Side-chain edits in a minibinder against a DUF3304 protein

The target was a DUF3304 domain-containing protein from Gammaproteobacteria, possibly represented by a single domain. Its site spanned strands and loops, with aromatic and methionine side chains alongside an acidic patch. The binder was a helical miniprotein of 71 residues. Nothing was measured in the laboratory; every structure and outcome was a computational prediction.

Target sequence: LIQERHGGASIVVHSVIDRPISYVYVNGNMGGNTFAFDGLNSGGSSAGPYRIEGDTVKIEWELDMTEEQEKSGFQFEKHTITLPMPKREKGQDNFYVLFLPDNQVMVRWVGWGIPGMKDVIDTYRTEK

Starting binder sequence: GYYGIAAKYFTKEEFLDTVDKSKNYSERALLRIIEVYLEEAIKQPGFPIFKEKYLLYLGVYKEIMERRAAQ

The two are predicted to dock like this:
């Protein structure tokens, strides 16, 4: 039997959505909030350590309400997605979650000192 | 203003950075973040980060509201 074990993990949250995210949960573990993207700053809230395991991962998040939602009942916009668990290599102790337009979510295991999702985030920056 | 009690939970640099990143948020957005961290702090007292974040955003909220009132 193969029994692969990794240490605890930090959840690192980034967003390129120009709406605040009030919370992010990864398999029920609170990862924090993230700021509205301003064309430059994607956030980087971090929380941990957690054990993040399994063949899939469930991401839950809540966006600040739109003008319509505020006018119609003060309802925050709640979302959930279940994704395949990315492969975790030895030394990758950071679980990155990146929120993209149209309720898309990317996840990656990332090692220390590595710009985890900079390649994707940079495609959304308005200026360099 | 709230720095004396809260200073052991976050730095002045973290506070001012968070104010800067949140300064254009609606009052409802700030209050929701506070509410979420308070709920987590109550549910998971063994994770001191949630109380720290609750206190941080409470101070951030007060600072932003004061700045807006002064304009």
């Amino acid at each position: 039997l193969i029994q692969e074990r990794h240490g605890g993990a930090s959840i690192v949250v980034h967003s390129v959505i120009d709406r605040p995210i009030s919370y992010v949960y990864v398999n029920g573990n609170m990862g924090g909030n993230t700021f509205a993207f301003d064309g430059l700053n994607s956030g980087g809230s971090s929380a941990g350590p957690y054990r993040i395991e399994g063949d899939t991962v469930k991401i839950e998040w809540e966006l600040d309400m739109t003008e319509e939602q505020e006018k119609s009942g003060f309802q925050f916009e709640k979302h959930t997605i279940t994704l395949p668990m990315p492969k975790r290599e030895k030394g990758q102790d950071n679980f990155y979650v990146l929120f993209l337009p149209d309720n898309q979510v990317m996840v990656r295991w990332v090692g220390w000192g590595i710009p985890g999702m900079k390649d994707v985030i940079d495609t959304y920056r308005t200026e360099k | 203003g709230y720095y004396g009690i809260a200073a052991k939970y976050f730095t002045k640099e973290e506070f001012l950075d968070t104010v800067d990143k949140s300064k254009n948020y609606s009052e409802r957005a700030l209050l929701r973040i506070i509410e979420v961290y308070l709920e987590e702090a109550i549910k998971q007292p063994g994770f001191p980060i949630f109380k720290e974040k609750y206190l941080l955003y409470l101070g951030v909220y007060k600072e932003i509201m004061e700045r807006r009132a002064a304009q």

Initially, the binder's third helix presented Arg28 and Arg32 to the target's acidic Glu62, Asp64 and Glu70, and Val36, Tyr37 and Glu40 to the surface around target Tyr23, Tyr25 and Met30. Its second and fourth helices both touched target Phe35. Each round was compared with the working design, the best obtained up to that point.

In the first round, E40W was computed to be strongly unfavorable. Binder Glu40 had hydrogen-bonded to target Tyr25 and rested against that ring and Met30. Tryptophan kept only the methionine contact and the binder shifted, suggesting that bulk could not replace a well-placed hydrogen-bond acceptor.

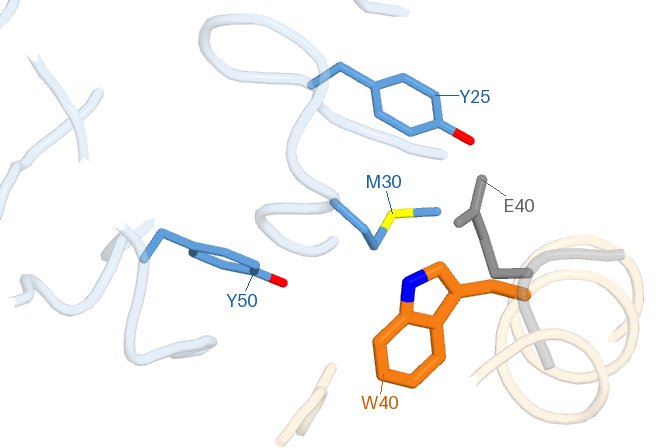
E40W is shown with the old side chain gray, the new one orange, and target Tyr25, Met30 and Tyr50 blue. Only one of the repeated predictions is pictured each time, with dashes for its possible hydrogen bonds; only those that persist from model to model count as bonds in the text.

R28L, in the second round, was also computed to be highly unfavorable. The arginine had formed salt bridges with target Asp64 and Glu70 and a hydrogen bond to the Met65 backbone. Leucine, incapable of either interaction, met target Phe74 in an altered pose.

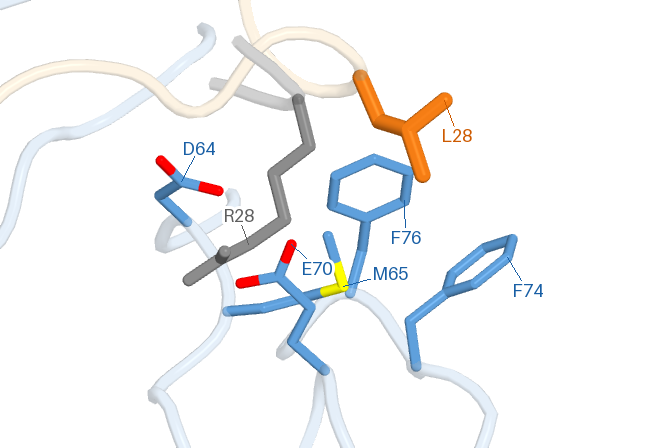
R28L is shown with target Asp64, Met65, Glu70 and Phe74.

The third round tried R32H, computed to be markedly unfavorable. A salt bridge to target Glu62 became a hydrogen bond, contact with Phe76 disappeared, and the binder moved. Histidine, shorter and usually uncharged, probably lacked the reach or charge for this site.

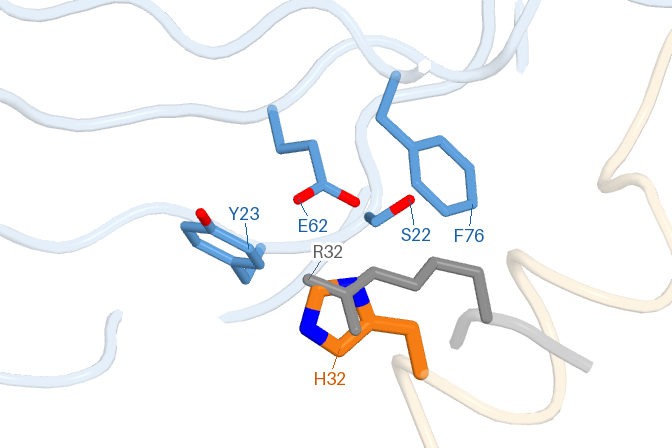
R32H appears beside target Glu62 and Phe76.

The fourth round's edit, Y25I, was computed to be favorable and entered the working design. This binder loop position lost its hydrogen bond to the backbone of target Ala36 but stayed against Pro20 and Phe35. Binder Lys21, Ser22 and Ala29 gained contacts with target Asn41, Phe35 and Pro20, respectively, so the smaller hydrophobe may have let its neighbors settle closer.

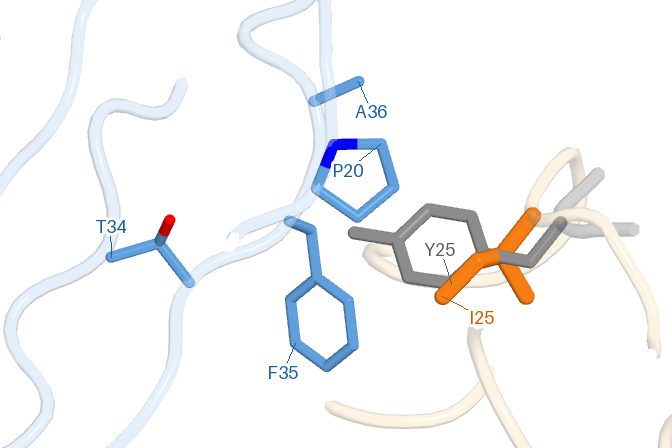
Y25I is drawn with target Pro20, Phe35 and Ala36.

In round five, S26N was computed to be strongly unfavorable. Either side chain at this loop position hydrogen-bonded to target Asp64, so the local contact did not explain the result. The binder did shift, however, and its Lys21 and Ser22 left target Phe35.

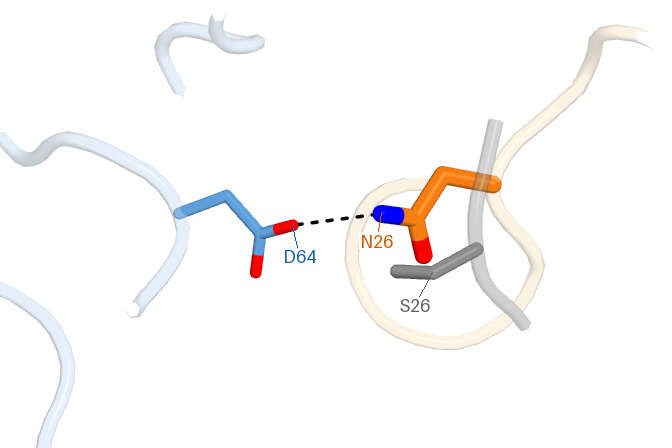
S26N appears beside target Asp64.

Round six introduced F47R, which was computed to be favorable and was retained. From the loop before the fourth helix, arginine preserved phenylalanine's contact with target Tyr50 and added a hydrogen bond to the Pro49 backbone. A long chain able to lie along a ring while donating a hydrogen bond plausibly explained the gain.

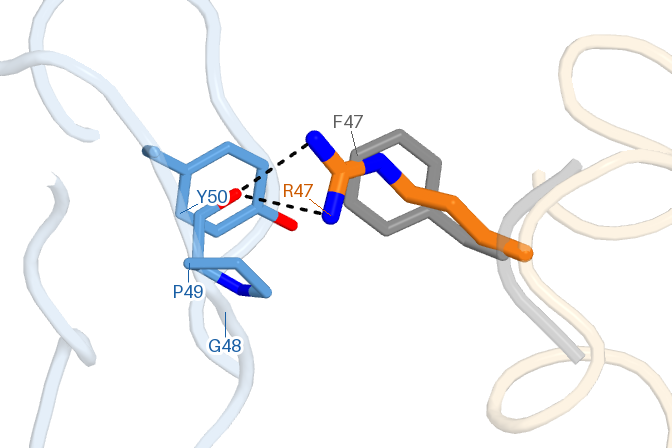
F47R is shown with target Gly48, Pro49 and Tyr50.

P48L was computed to be neutral in round seven and was not adopted. Neither proline nor leucine at the start of the fourth helix made lasting contact with the target.

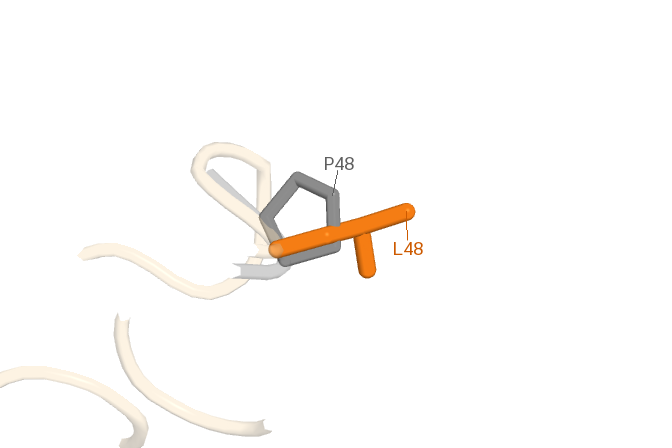
P48L is shown with no target residue near enough to draw.

The computed effect of T18I, in round eight, was likewise negligible, and threonine stayed. Isoleucine turned the second helix's glancing contact here with target Phe35 into a fuller one, and binder Lys53 gained hydrogen bonds to target Ser45 and the Ser46 backbone. These additions brought no evident benefit.

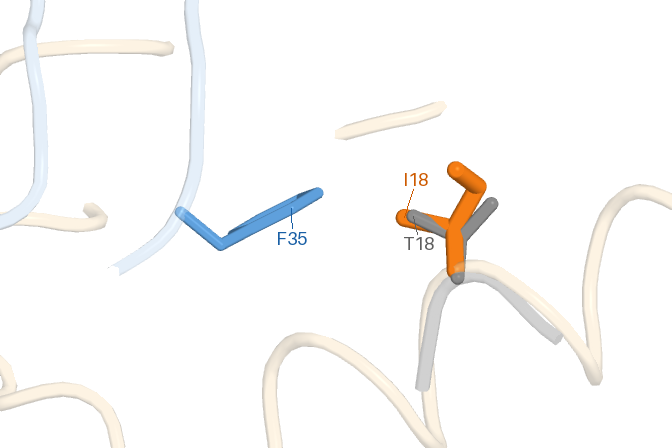
T18I appears beside target Phe35.

Round nine combined I25V/A29G/Y57F and was computed to be unfavorable. Valine touched target Pro20 and Phe35, but glycine gave up alanine's contact with Pro20 and only grazed Asp64 and Phe76. Phenylalanine, in the fourth helix, lost tyrosine's hydrogen bond to target Asn33, and the pose changed. Glycine may have loosened the third helix, although no edit could be blamed individually.

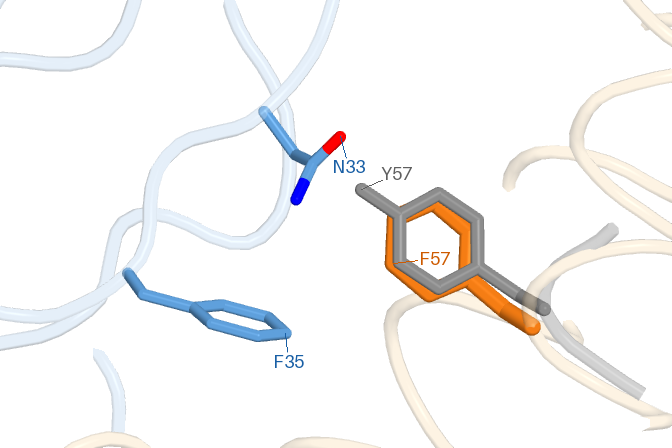
Y57F is drawn with target Asn33 and Phe35.

For K21R/F50L/Y57F, in round ten, the computed outcome was neutral, leaving the working design unchanged. Arginine kept lysine's contacts with target Phe35 and Asn41 and added hydrogen bonds to the latter, while leucine maintained contact with Met30. Phenylalanine again lost the bond to target Asn33. Each edit may have been tolerated, or gains and losses may have cancelled.

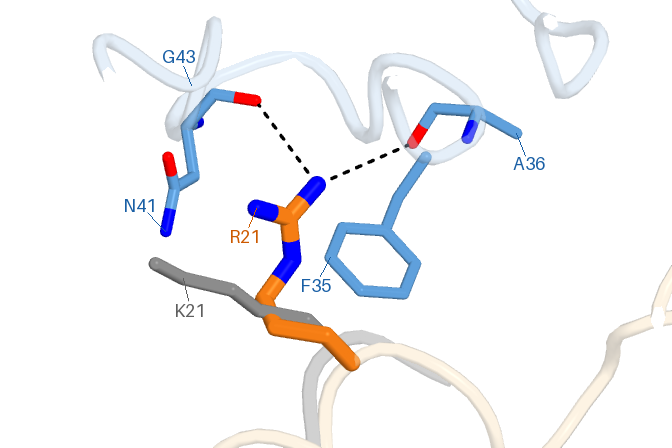
K21R is shown with target Phe35, Ala36 and Asn41.

A29N followed in round eleven and was computed to be highly unfavorable. Asparagine touched target Pro20 and Asp64 as alanine had, but the binder moved, its Ile25 leaving Pro20 and its Lys21 and Ser22 leaving Phe35. The space probably suited a smaller side chain.

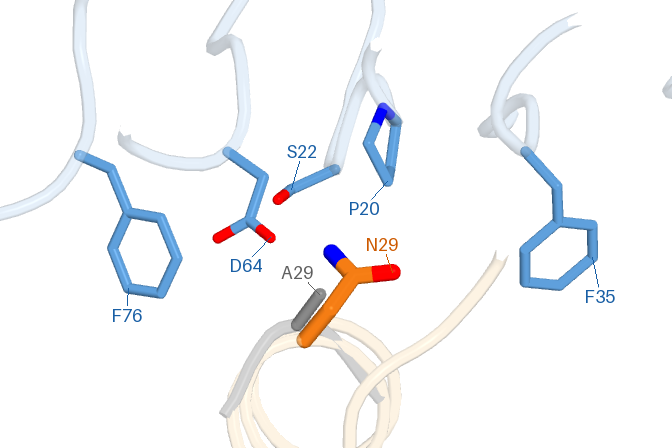
A29N appears among target Pro20, Phe35, Asp64 and Phe76.

In round twelve, K21M/R28F/K43Y was computed to be severely unfavorable. Binder Lys21 had lain against target Phe35 and Asn41, Arg28 had paired with Asp64 and Glu70, and Lys43 had brushed target Tyr25. The variant could not be placed reliably, so its contacts were unknown. Losing Arg28 was a plausible contributor, given round two.

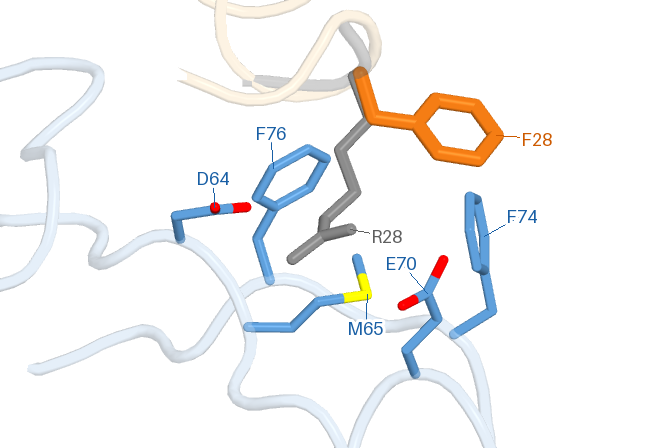
R28F is laid onto the earlier design's pose, with target Asp64, Met65 and Glu70.

Round thirteen tested Y37N, computed to be strongly unfavorable. The tyrosine had covered target Met30 and Asn33 and hydrogen-bonded to the latter's side chain and backbone. Asparagine scarcely reached either residue and the binder shifted, implying that polarity was insufficient without the ring's length and surface.

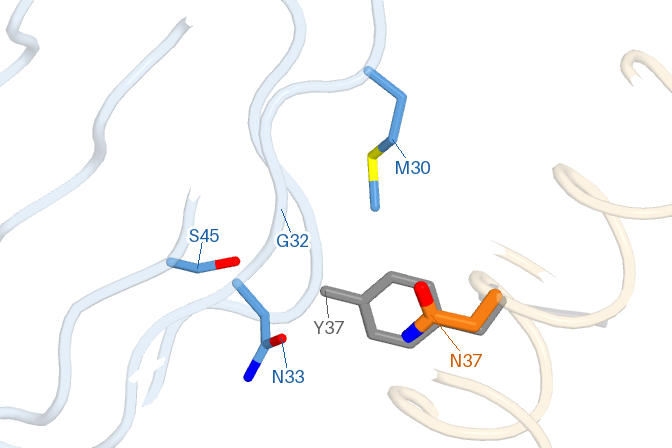
Y37N is drawn with target Met30, Gly32 and Asn33.

A markedly unfavorable outcome was computed for F50M in round fourteen. Methionine still touched target Met30, but the pose changed and binder Lys21 and Ser22 lost target Phe35. The local contact offered no explanation, and a strict need for a ring seemed doubtful because leucine had been tolerated in round ten's combination.

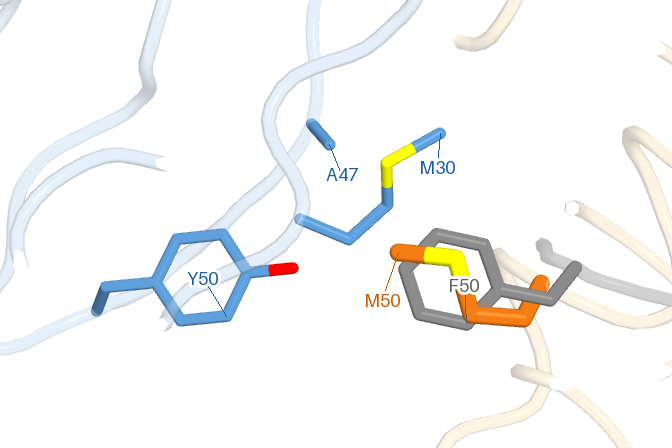
F50M appears with target Met30, Ala47 and Tyr50.

K21T/R28N/K53N, in round fifteen, was computed to be highly unfavorable. Threonine lost the contacts with target Phe35 and Asn41, and binder Asn53 no longer brushed Ser45 and Ser46. In the shifted pose, binder Asn28 hydrogen-bonded to target Glu70 but formed no salt bridges. Each edit removed a positive charge, and their effects could not be separated.

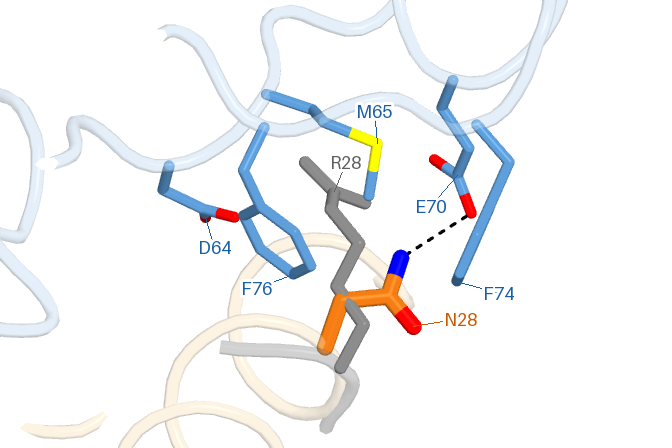
R28N is shown with target Asp64, Met65, Glu70 and Phe74.

Round sixteen brought A7S/S22T/I25Y, which was computed to be favorable and was kept. Position 7, in the first helix, remained without stable target contact, and threonine touched target Phe35 as serine had. The restored binder Tyr25 stayed on Pro20 and regained its bond to the Ala36 backbone. Nearby, binder Asn24 and Ser26 formed backbone-to-backbone hydrogen bonds with target Glu67 and Met65, while binder Arg28 left Met65 and Phe74. This backbone pairing may have driven the gain, but no single edit could be credited.

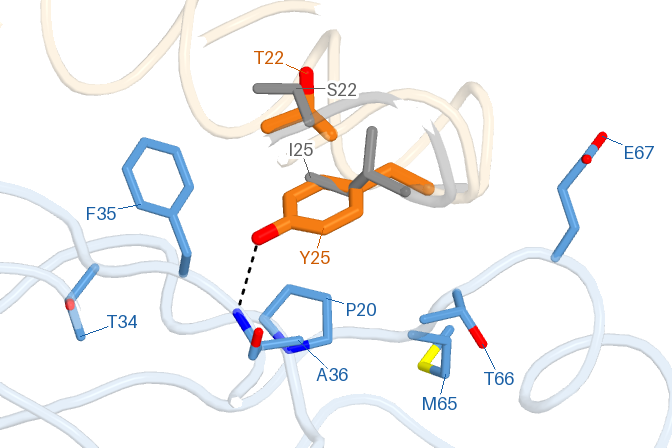
I25Y and S22T are shown with target Pro20, Phe35, Ala36, Met65 and Glu67.

That design, carrying A7S/S22T/F47R relative to the start, was the best overall and was computed to be far more favorable than the original, with a confidently predicted interface.

Final binder sequence: GYYGIASKYFTKEEFLDTVDKTKNYSERALLRIIEVYLEEAIKQPGRPIFKEKYLLYLGVYKEIMERRAAQ

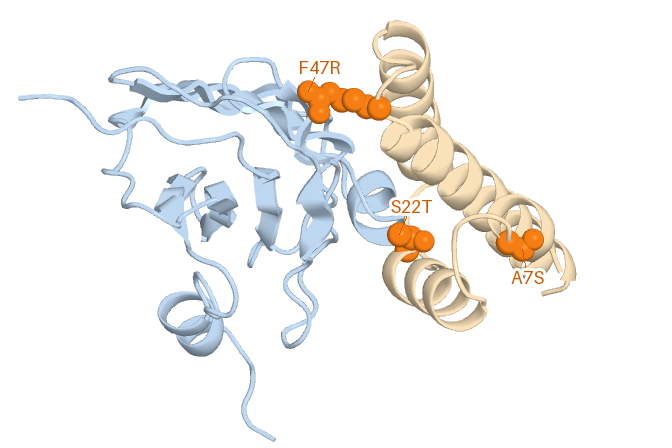
The final complex is shown with the target pale blue, the binder pale orange, and side chains differing from the start as orange spheres.

Taken together, the predictions favored a third helix with a long cation at Arg32 for target Glu62, a hydrogen-bonding aromatic at Tyr37 for Met30 and Asn33, an acceptor at Glu40 for target Tyr25, and a small Ala29 against Asp64. Arg28 was preferred to every replacement tried, although it finally touched only target Phe76, so its earlier salt bridges may not have been the whole reason.

Around that helix, the predictions favored binder Arg47 beside target Pro49 and Tyr50, Phe50 on Met30, Lys21 and Thr22 against Phe35, isoleucine or tyrosine at position 25 on Pro20 depending on context, and a compact Ser26 in a loop paired with the target backbone. They disfavored asparagine at binder positions 26, 29 and 37, tryptophan at 40, methionine at 50 and loss of the third helix's interface arginines, changes that repeatedly displaced the modelled binder and disturbed its contacts with target Phe35.